Side-chain choices for an antibody against Gar1

How can an antibody grip a surface that mixes opposite charges, polar groups and small nonpolar patches? This site on the H/ACA RNA-protein complex protein Gar1, from Ferroplasmaceae, presents all of these across its strands and loops, and any polar group that a binder buries needs a partner to replace lost water.

Target sequence: MKYECQIVHKRNNEILIRINNCLNLHGKIYDSNEKAIGRITRILGPVSNPYALAYLASVDYSPEKVYVKC

Starting antibody Fv: VH: EVTLKESGPALVKPTQTLTLTCTFSGFSLNDHQIAVGWIRQPPGKALEWLANIEYNDSKDYNPSLKNRLTISKDTSKNQVVLTMTNMDPVDTATYYCARAYQDILDVWGQGTMVTVSS VL: DIQMTQSPSSLSASVGDRVTITCLASEDISLFLAWYQQKPGKAPKLLIYAASSLQSGVPSRFSGSGSGTDYTLTISSLQPEDFATYYCQQSYDEPWTFGGGTKVEIK

All structures and binding outcomes here are computer predictions, not measurements. Residues are numbered sequentially along each chain. Each variant is compared with the parent sequence, the best design so far, and its substitutions carry forward only if it improves on that parent.

Q: Would heavy-chain H32R with light-chain L31K be considered an affinity-maturing change?

A: No, it sharply erodes predicted affinity. In the parent, heavy-chain His32 in CDR-H1 hydrogen-bonds to target Thr41 and lies against Arg42 and Leu53, while light-chain Leu31 touches target Tyr61. The variant has no reliable modelled placement. An arginine beside target Arg42 may be repelled, but either substitution could be responsible.

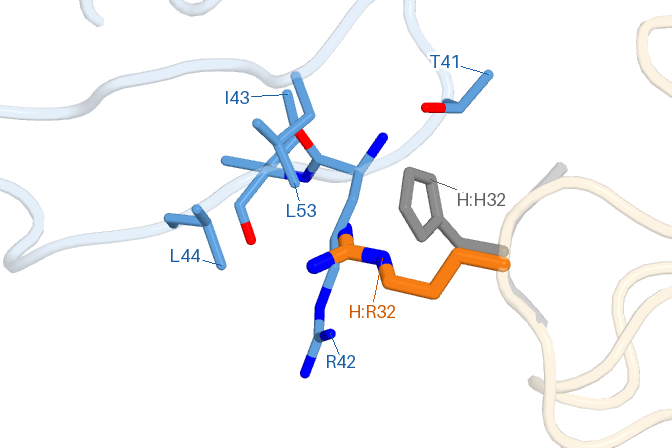
Heavy-chain H32R is overlaid on the parent's pose, with the old side chain gray, the new one orange, and target residues including Thr41, Arg42 and Leu53 blue. The close-ups each come from a single predicted structure, whose polar contacts are dashed; a bond that most other predictions lack is treated as absent in the text.

Q: Suppose someone swaps in heavy-chain Q33R and Q102I. Is that an upgrade for binding?

A: No, a large predicted downgrade. Heavy-chain Gln33 hydrogen-bonds to target Glu14, and Gln102 in CDR-H3 to target Asn13. The new contacts are uncertain, but isoleucine's side chain cannot hydrogen-bond, which may contribute.

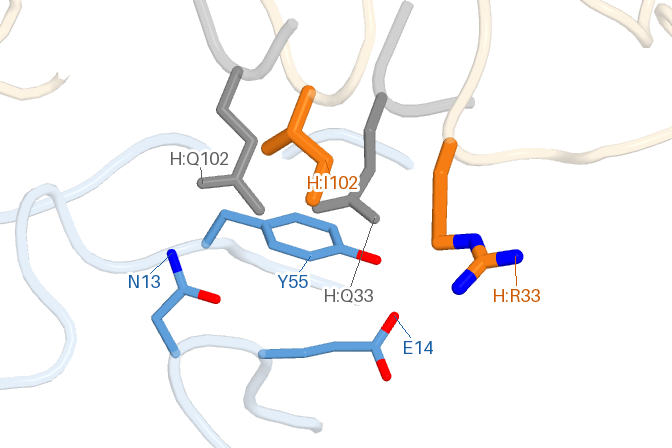
Heavy-chain Q33R and Q102I appear with target Asn13, Glu14 and Tyr55.

Q: Is binding worse or better with heavy-chain D103E and light-chain L31R?

A: Much worse, as modelled. Heavy-chain Asp103 forms a salt bridge with target Arg39 and a hydrogen bond with target Tyr55. Glutamate keeps the charge but may reach too far, or arginine may suit target Tyr61 less than leucine does. No dependable structure settles the matter.

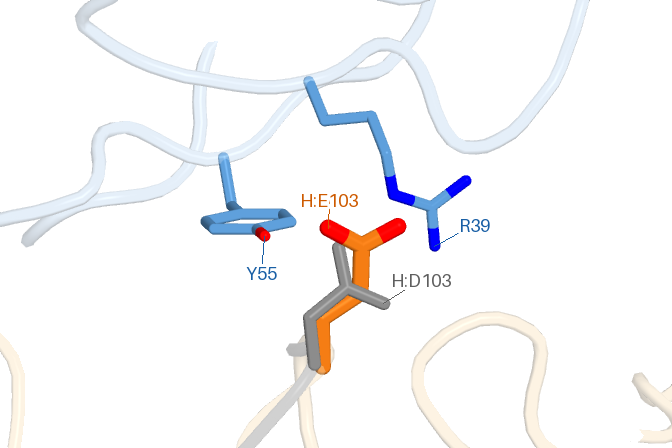
Heavy-chain D103E is overlaid on the parent's pose beside target Arg39 and Tyr55.

Q: Would heavy-chain H32Y with Q102R count as affinity maturation?

A: No, computed affinity falls steeply. Both positions gain bulk, one beside target Thr41 and Arg42, the other beside target Asn13 and Tyr55. Crowding or added charge may matter, but the binding geometry is unresolved and neither substitution can be blamed alone.

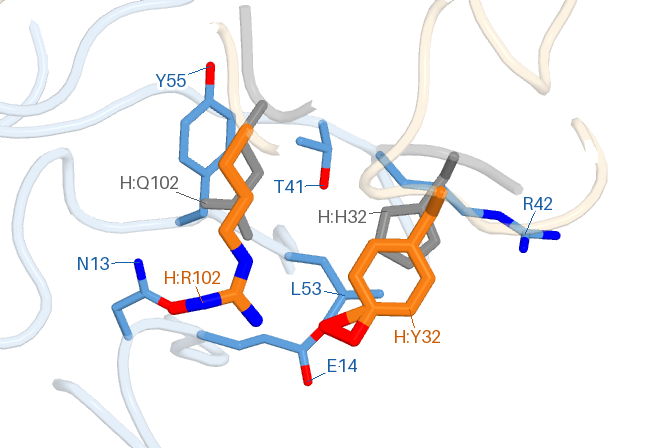
Heavy-chain H32Y and Q102R appear with target Asn13, Glu14, Thr41, Arg42, Leu53 and Tyr55.

Q: Suppose heavy-chain Y55L goes in alone. Is that an upgrade?

A: No, a severe downgrade in predicted binding. Heavy-chain Tyr55 in CDR-H2 hydrogen-bonds to the backbone of target Thr41. Leucine's placement is uncertain, but it lacks both the hydroxyl and the ring that positions it, so losing that bond is a plausible cause.

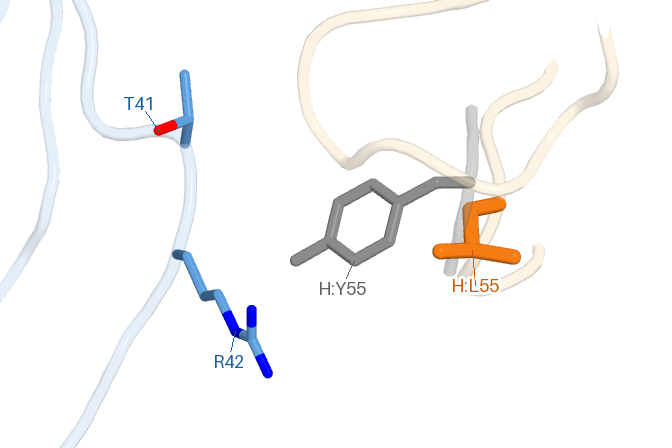
Heavy-chain Y55L is shown with target Thr41 and Arg42.

Q: Is binding worse or better with heavy-chain Y55F and D103S?

A: Far worse in the prediction, with no trustworthy pose. Phenylalanine keeps the ring but offers target Thr41 no hydroxyl, and serine cannot form a salt bridge with target Arg39. Either loss could matter.

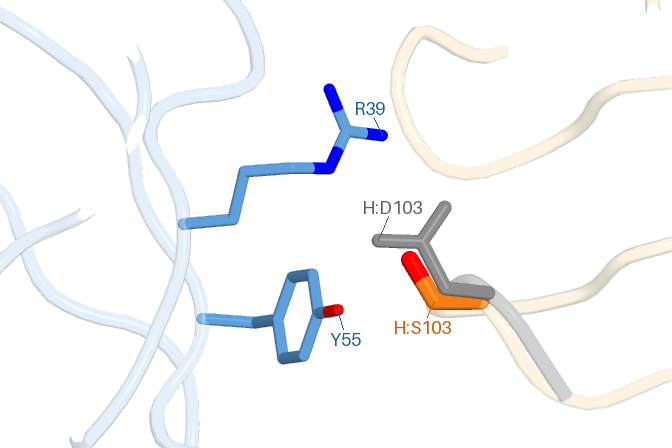
Heavy-chain D103S is superimposed on the parent's pose near target Arg39 and Tyr55.

Q: Would heavy-chain Q102D with light-chain F32K mature affinity?

A: No, it greatly erodes modelled affinity. Light-chain Phe32 in CDR-L1 covers target Ala36, Gly38 and Ala57, small residues that let a flat ring approach closely. Lysine probably suits that patch poorly, though the pose is uncertain and the heavy-chain aspartate may be costly too.

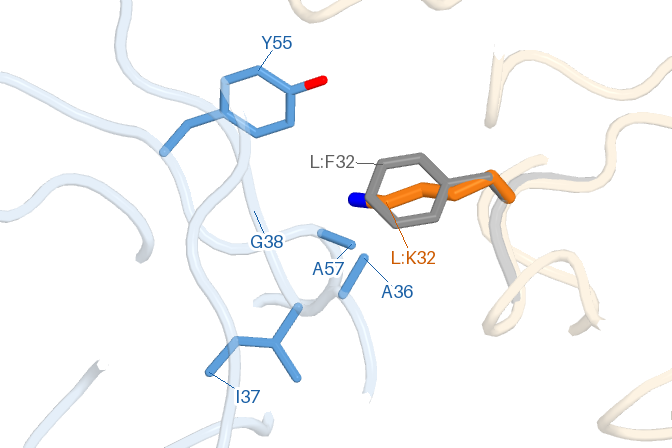
Light-chain F32K is overlaid on the parent's pose by target Ala36, Gly38 and Ala57.

Q: Suppose someone introduces heavy-chain Y101I and light-chain S30A. Is that an upgrade?

A: No, a major downgrade in expected binding. Heavy-chain Tyr101 only grazes target Glu14, and light-chain Ser30 rests against target Ala36. These modest contacts do not explain so large a loss, and the variant cannot be placed reliably.

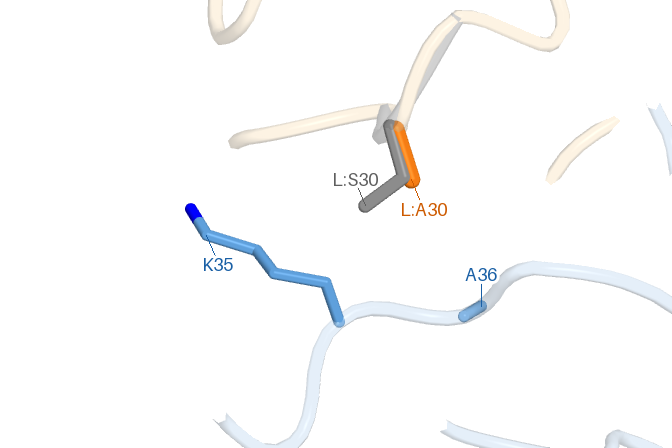
Light-chain S30A is set onto the parent's pose beside target Lys35 and Ala36.

Q: Is binding worse or better with heavy-chain Y101D and D103R?

A: Much worse, by prediction. On the parent's geometry, aspartate would sit near target Glu14 and arginine would face target Arg39. Repulsion between like charges is a reasonable inference, although the actual arrangement is unresolved.

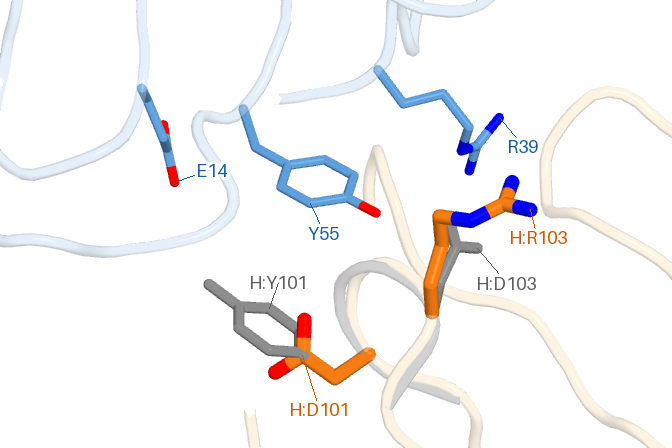
Heavy-chain Y101D and D103R are overlaid on the parent's pose with target Glu14, Arg39 and Tyr55.

Q: Would heavy-chain Y55I with light-chain D93E be affinity-maturing?

A: No, predicted affinity drops sharply, and no clear pose emerges. Isoleucine cannot reproduce tyrosine's bond to the target Thr41 backbone. Light-chain Asp93 in CDR-L3 forms a salt bridge with target Lys28, and whether glutamate can preserve it remains unknown.

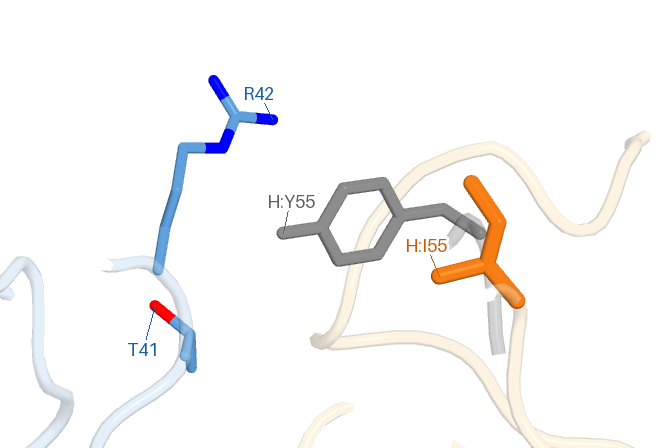
Heavy-chain Y55I is shown with target Thr41 and Arg42.

Q: Suppose the only swap is heavy-chain Q102D. Is that an upgrade?

A: No, a large downgrade in computed binding, even with light-chain Phe32 intact. Heavy-chain Gln102 hydrogen-bonds to target Asn13 and lies against target Tyr55, bonding to it through its own backbone. Aspartate's position is uncertain, but it may be too short or be repelled by nearby target Glu14.

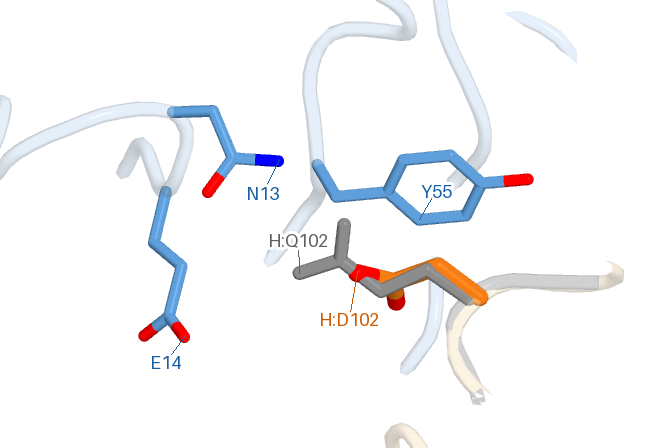
Heavy-chain Q102D is superimposed on the parent's pose near target Asn13, Glu14 and Tyr55.

Q: Is binding worse or better with heavy-chain D103Y and light-chain S30M?

A: Worse, as modelled. Tyrosine removes the charge paired with target Arg39, and methionine adds bulk beside target Ala36. Without a credible pose, it is unclear why the loss is milder than in the earlier variants that replace heavy-chain Asp103.

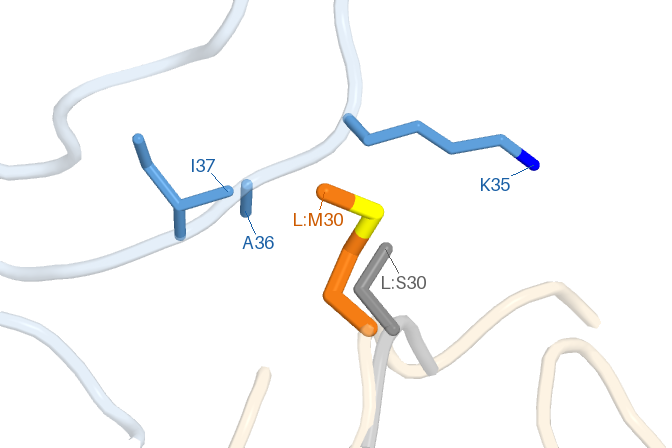
Light-chain S30M is overlaid on the parent's pose beside target Lys35, Ala36 and Ile37.

Q: Would heavy-chain Q33R with N56D be considered affinity-maturing?

A: Yes, it matures predicted affinity. Heavy-chain Arg33 makes a salt bridge with target Glu14 in place of glutamine's hydrogen bond. Heavy-chain Asp56 hydrogen-bonds to target His26, where asparagine has no stable contact, and heavy-chain Gln102 gains a bond to target Glu14.

Either substitution may supply the benefit, and both enter the parent sequence. In hindsight, Q102I looks the likelier culprit in the earlier pairing with Q33R.

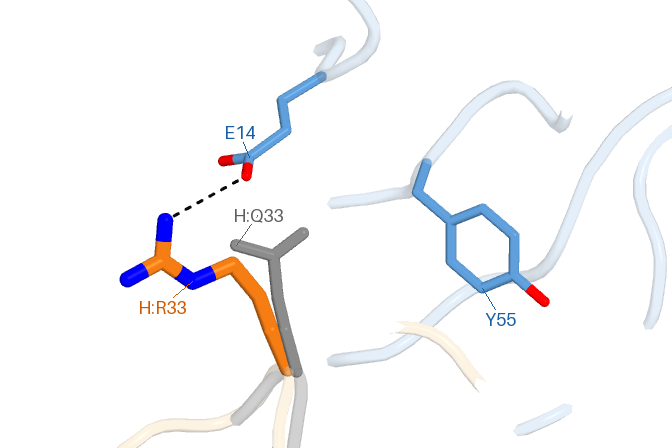
Heavy-chain Q33R appears with target Glu14 and Tyr55.

Q: Suppose someone swaps in heavy-chain E54Y. Is that an upgrade?

A: Yes, an upgrade in predicted binding. Heavy-chain Glu54 has a salt bridge with target Arg39 and a hydrogen bond with target His26, and tyrosine trades both for packing against His26. Heavy-chain Ser58 now bonds to that histidine, heavy-chain Asp56 touches target Leu25, and light-chain Phe32 reaches target Ile37. A closer overall fit seems to outweigh the lost charge pair, and E54Y joins the parent sequence.

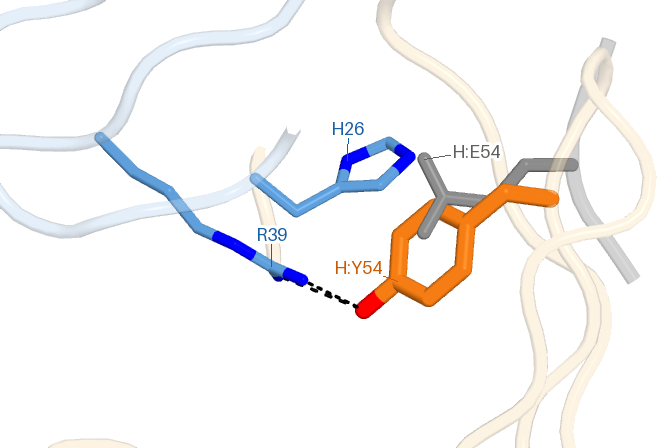
Heavy-chain E54Y is shown with target His26 and Arg39.

Q: Is binding worse or better with heavy-chain H32Y and D60F?

A: Better, as computed. Heavy-chain Tyr32 keeps histidine's packing against target Thr41, Arg42 and Leu53 but hydrogen-bonds to Glu14 instead of Thr41, while heavy-chain Gln102 loses its Glu14 bond. Heavy-chain Phe60 meets target His26, where aspartate makes no lasting contact.

Added aromatic surface may explain the gain, though the credit cannot be divided. Both substitutions carry forward, and suspicion for the earlier loss with H32Y shifts toward Q102R, allowing for the different parent.

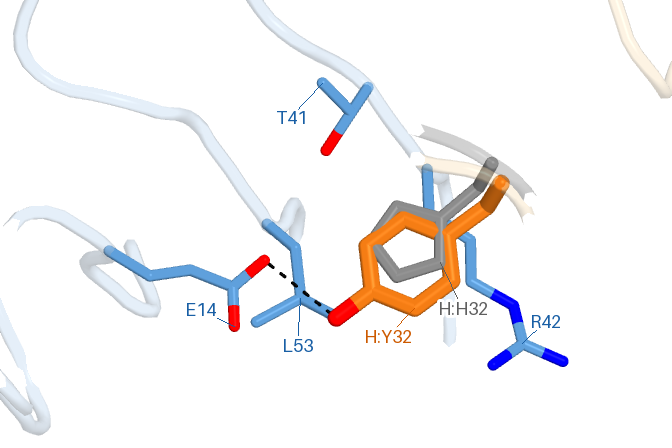
Heavy-chain H32Y appears with target Glu14, Thr41, Arg42 and Leu53.

Q: Would heavy-chain F60V with light-chain S30D mature affinity?

A: No, predicted affinity stays about flat. Valine gives up the contact with target His26, and heavy-chain Asp56 and Ser58 also lose contacts there. Light-chain Asp30 keeps serine's bond to the target Ala36 backbone and adds packing against Lys35 and Ala36, while its loop loses contacts with target Tyr61. Gains and losses may cancel, and the parent sequence stays.

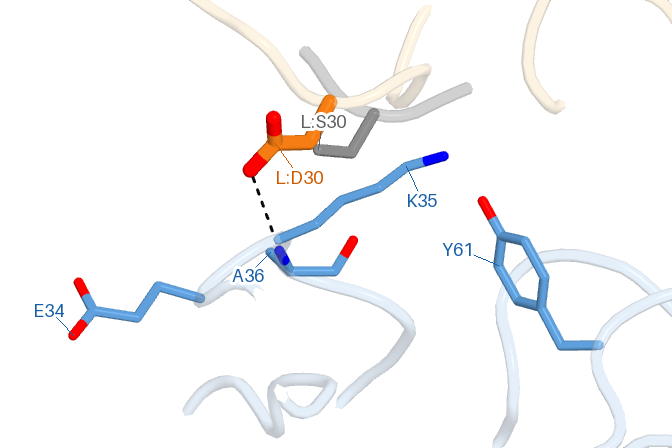
Light-chain S30D is shown with target Glu34, Lys35, Ala36 and Tyr61.

Q: Suppose heavy-chain Q102M and light-chain Y92D go in together. Is that an upgrade?

A: No, a steep downgrade in modelled binding. Methionine still lies against target Tyr55 but loses the bond to Asn13. Light-chain Asp92 keeps its backbone bonds to target Lys28 and Arg39 and gains a salt bridge with Lys28, but forfeits tyrosine's packing against Lys28 and Ala36. The new charge pair apparently cannot repay the losses.

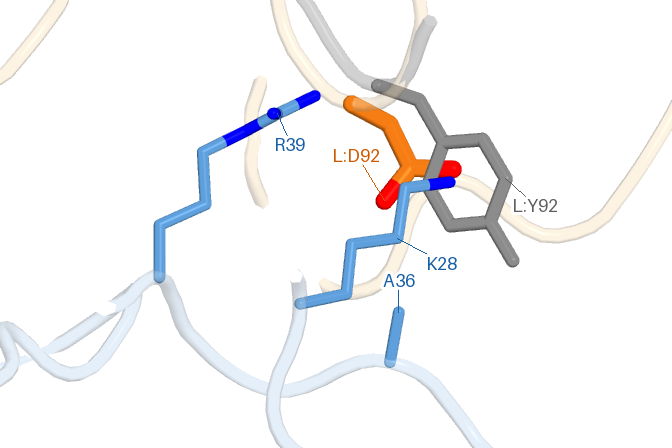
Light-chain Y92D appears with target Lys28, Ala36 and Arg39.

Q: Is binding worse or better with light-chain S52H and Y92W?

A: Worse, in the prediction. Histidine loses serine's faint touch on target Asp60, tryptophan keeps tyrosine's contacts, and light-chain Ser30 loses its backbone bond to target Tyr61. The larger ring may nudge the neighbouring loop, but the contacts give no firm explanation.

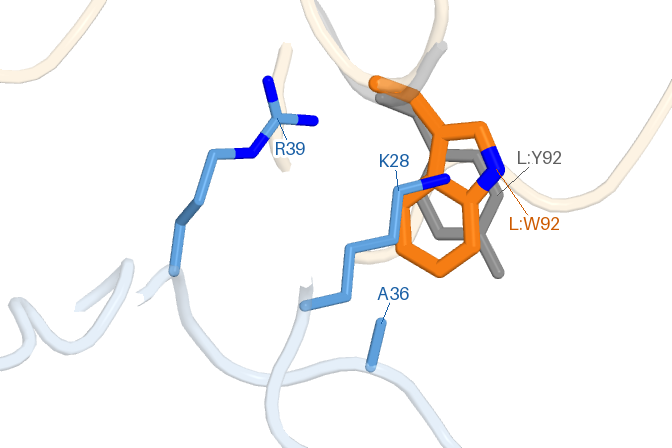
Light-chain Y92W is shown with target Lys28, Ala36 and Arg39.

The best design overall carries heavy-chain H32Y, Q33R, E54Y, N56D and D60F, with the light chain unchanged. It is predicted to bind far better than the start, and its interface is modelled with confidence.

Final sequence: VH: EVTLKESGPALVKPTQTLTLTCTFSGFSLNDYRIAVGWIRQPPGKALEWLANIYYDDSKFYNPSLKNRLTISKDTSKNQVVLTMTNMDPVDTATYYCARAYQDILDVWGQGTMVTVSS VL: DIQMTQSPSSLSASVGDRVTITCLASEDISLFLAWYQQKPGKAPKLLIYAASSLQSGVPSRFSGSGSGTDYTLTISSLQPEDFATYYCQQSYDEPWTFGGGTKVEIK

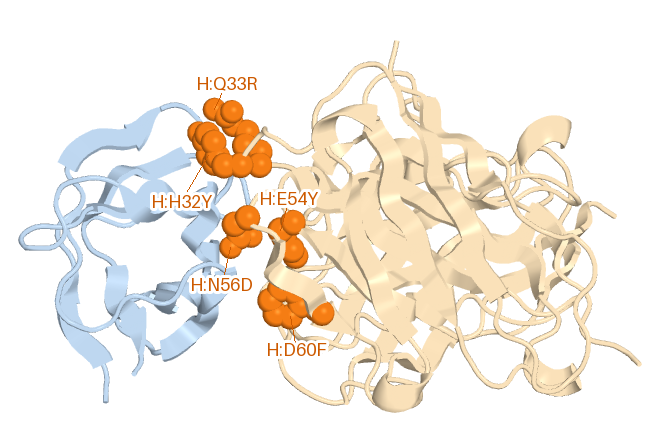
The whole final complex shows the target in pale blue and the binder in pale orange, with side chains that differ from the start as orange spheres.

On the heavy chain, the predictions favor Tyr32 and Arg33 as hydrogen-bonding and charged partners for target Glu14, with the ring also covering target Thr41, Arg42 and Leu53. Around target His26, they favor aromatic heavy-chain Tyr54 and Phe60 alongside polar Asp56 and Ser58, although only Tyr54's benefit is isolated. They also favor keeping heavy-chain Tyr55 for the target Thr41 backbone, the neutral amide of Gln102 for target Asn13 and, less certainly, Asp103 for target Tyr55.

On the light chain, the favored design spreads the rings of Phe32 and Tyr92 around target Ala36, with small, polar Ser30 and nonpolar Leu31 beside target Tyr61. Acidic light-chain Asp28, Asp93 and Glu94 meet target Lys35, Lys28 and Arg39, respectively.

The clearest things to avoid are an aliphatic replacement for heavy-chain Tyr55 and aspartate in place of heavy-chain Gln102. Paired variants also caution against putting positive charge beside the target's arginines or trading the light-chain rings for charged groups. Overall, the predictions favor well-placed hydrogen bonds surrounded by aromatic packing, even where that packing costs a salt bridge.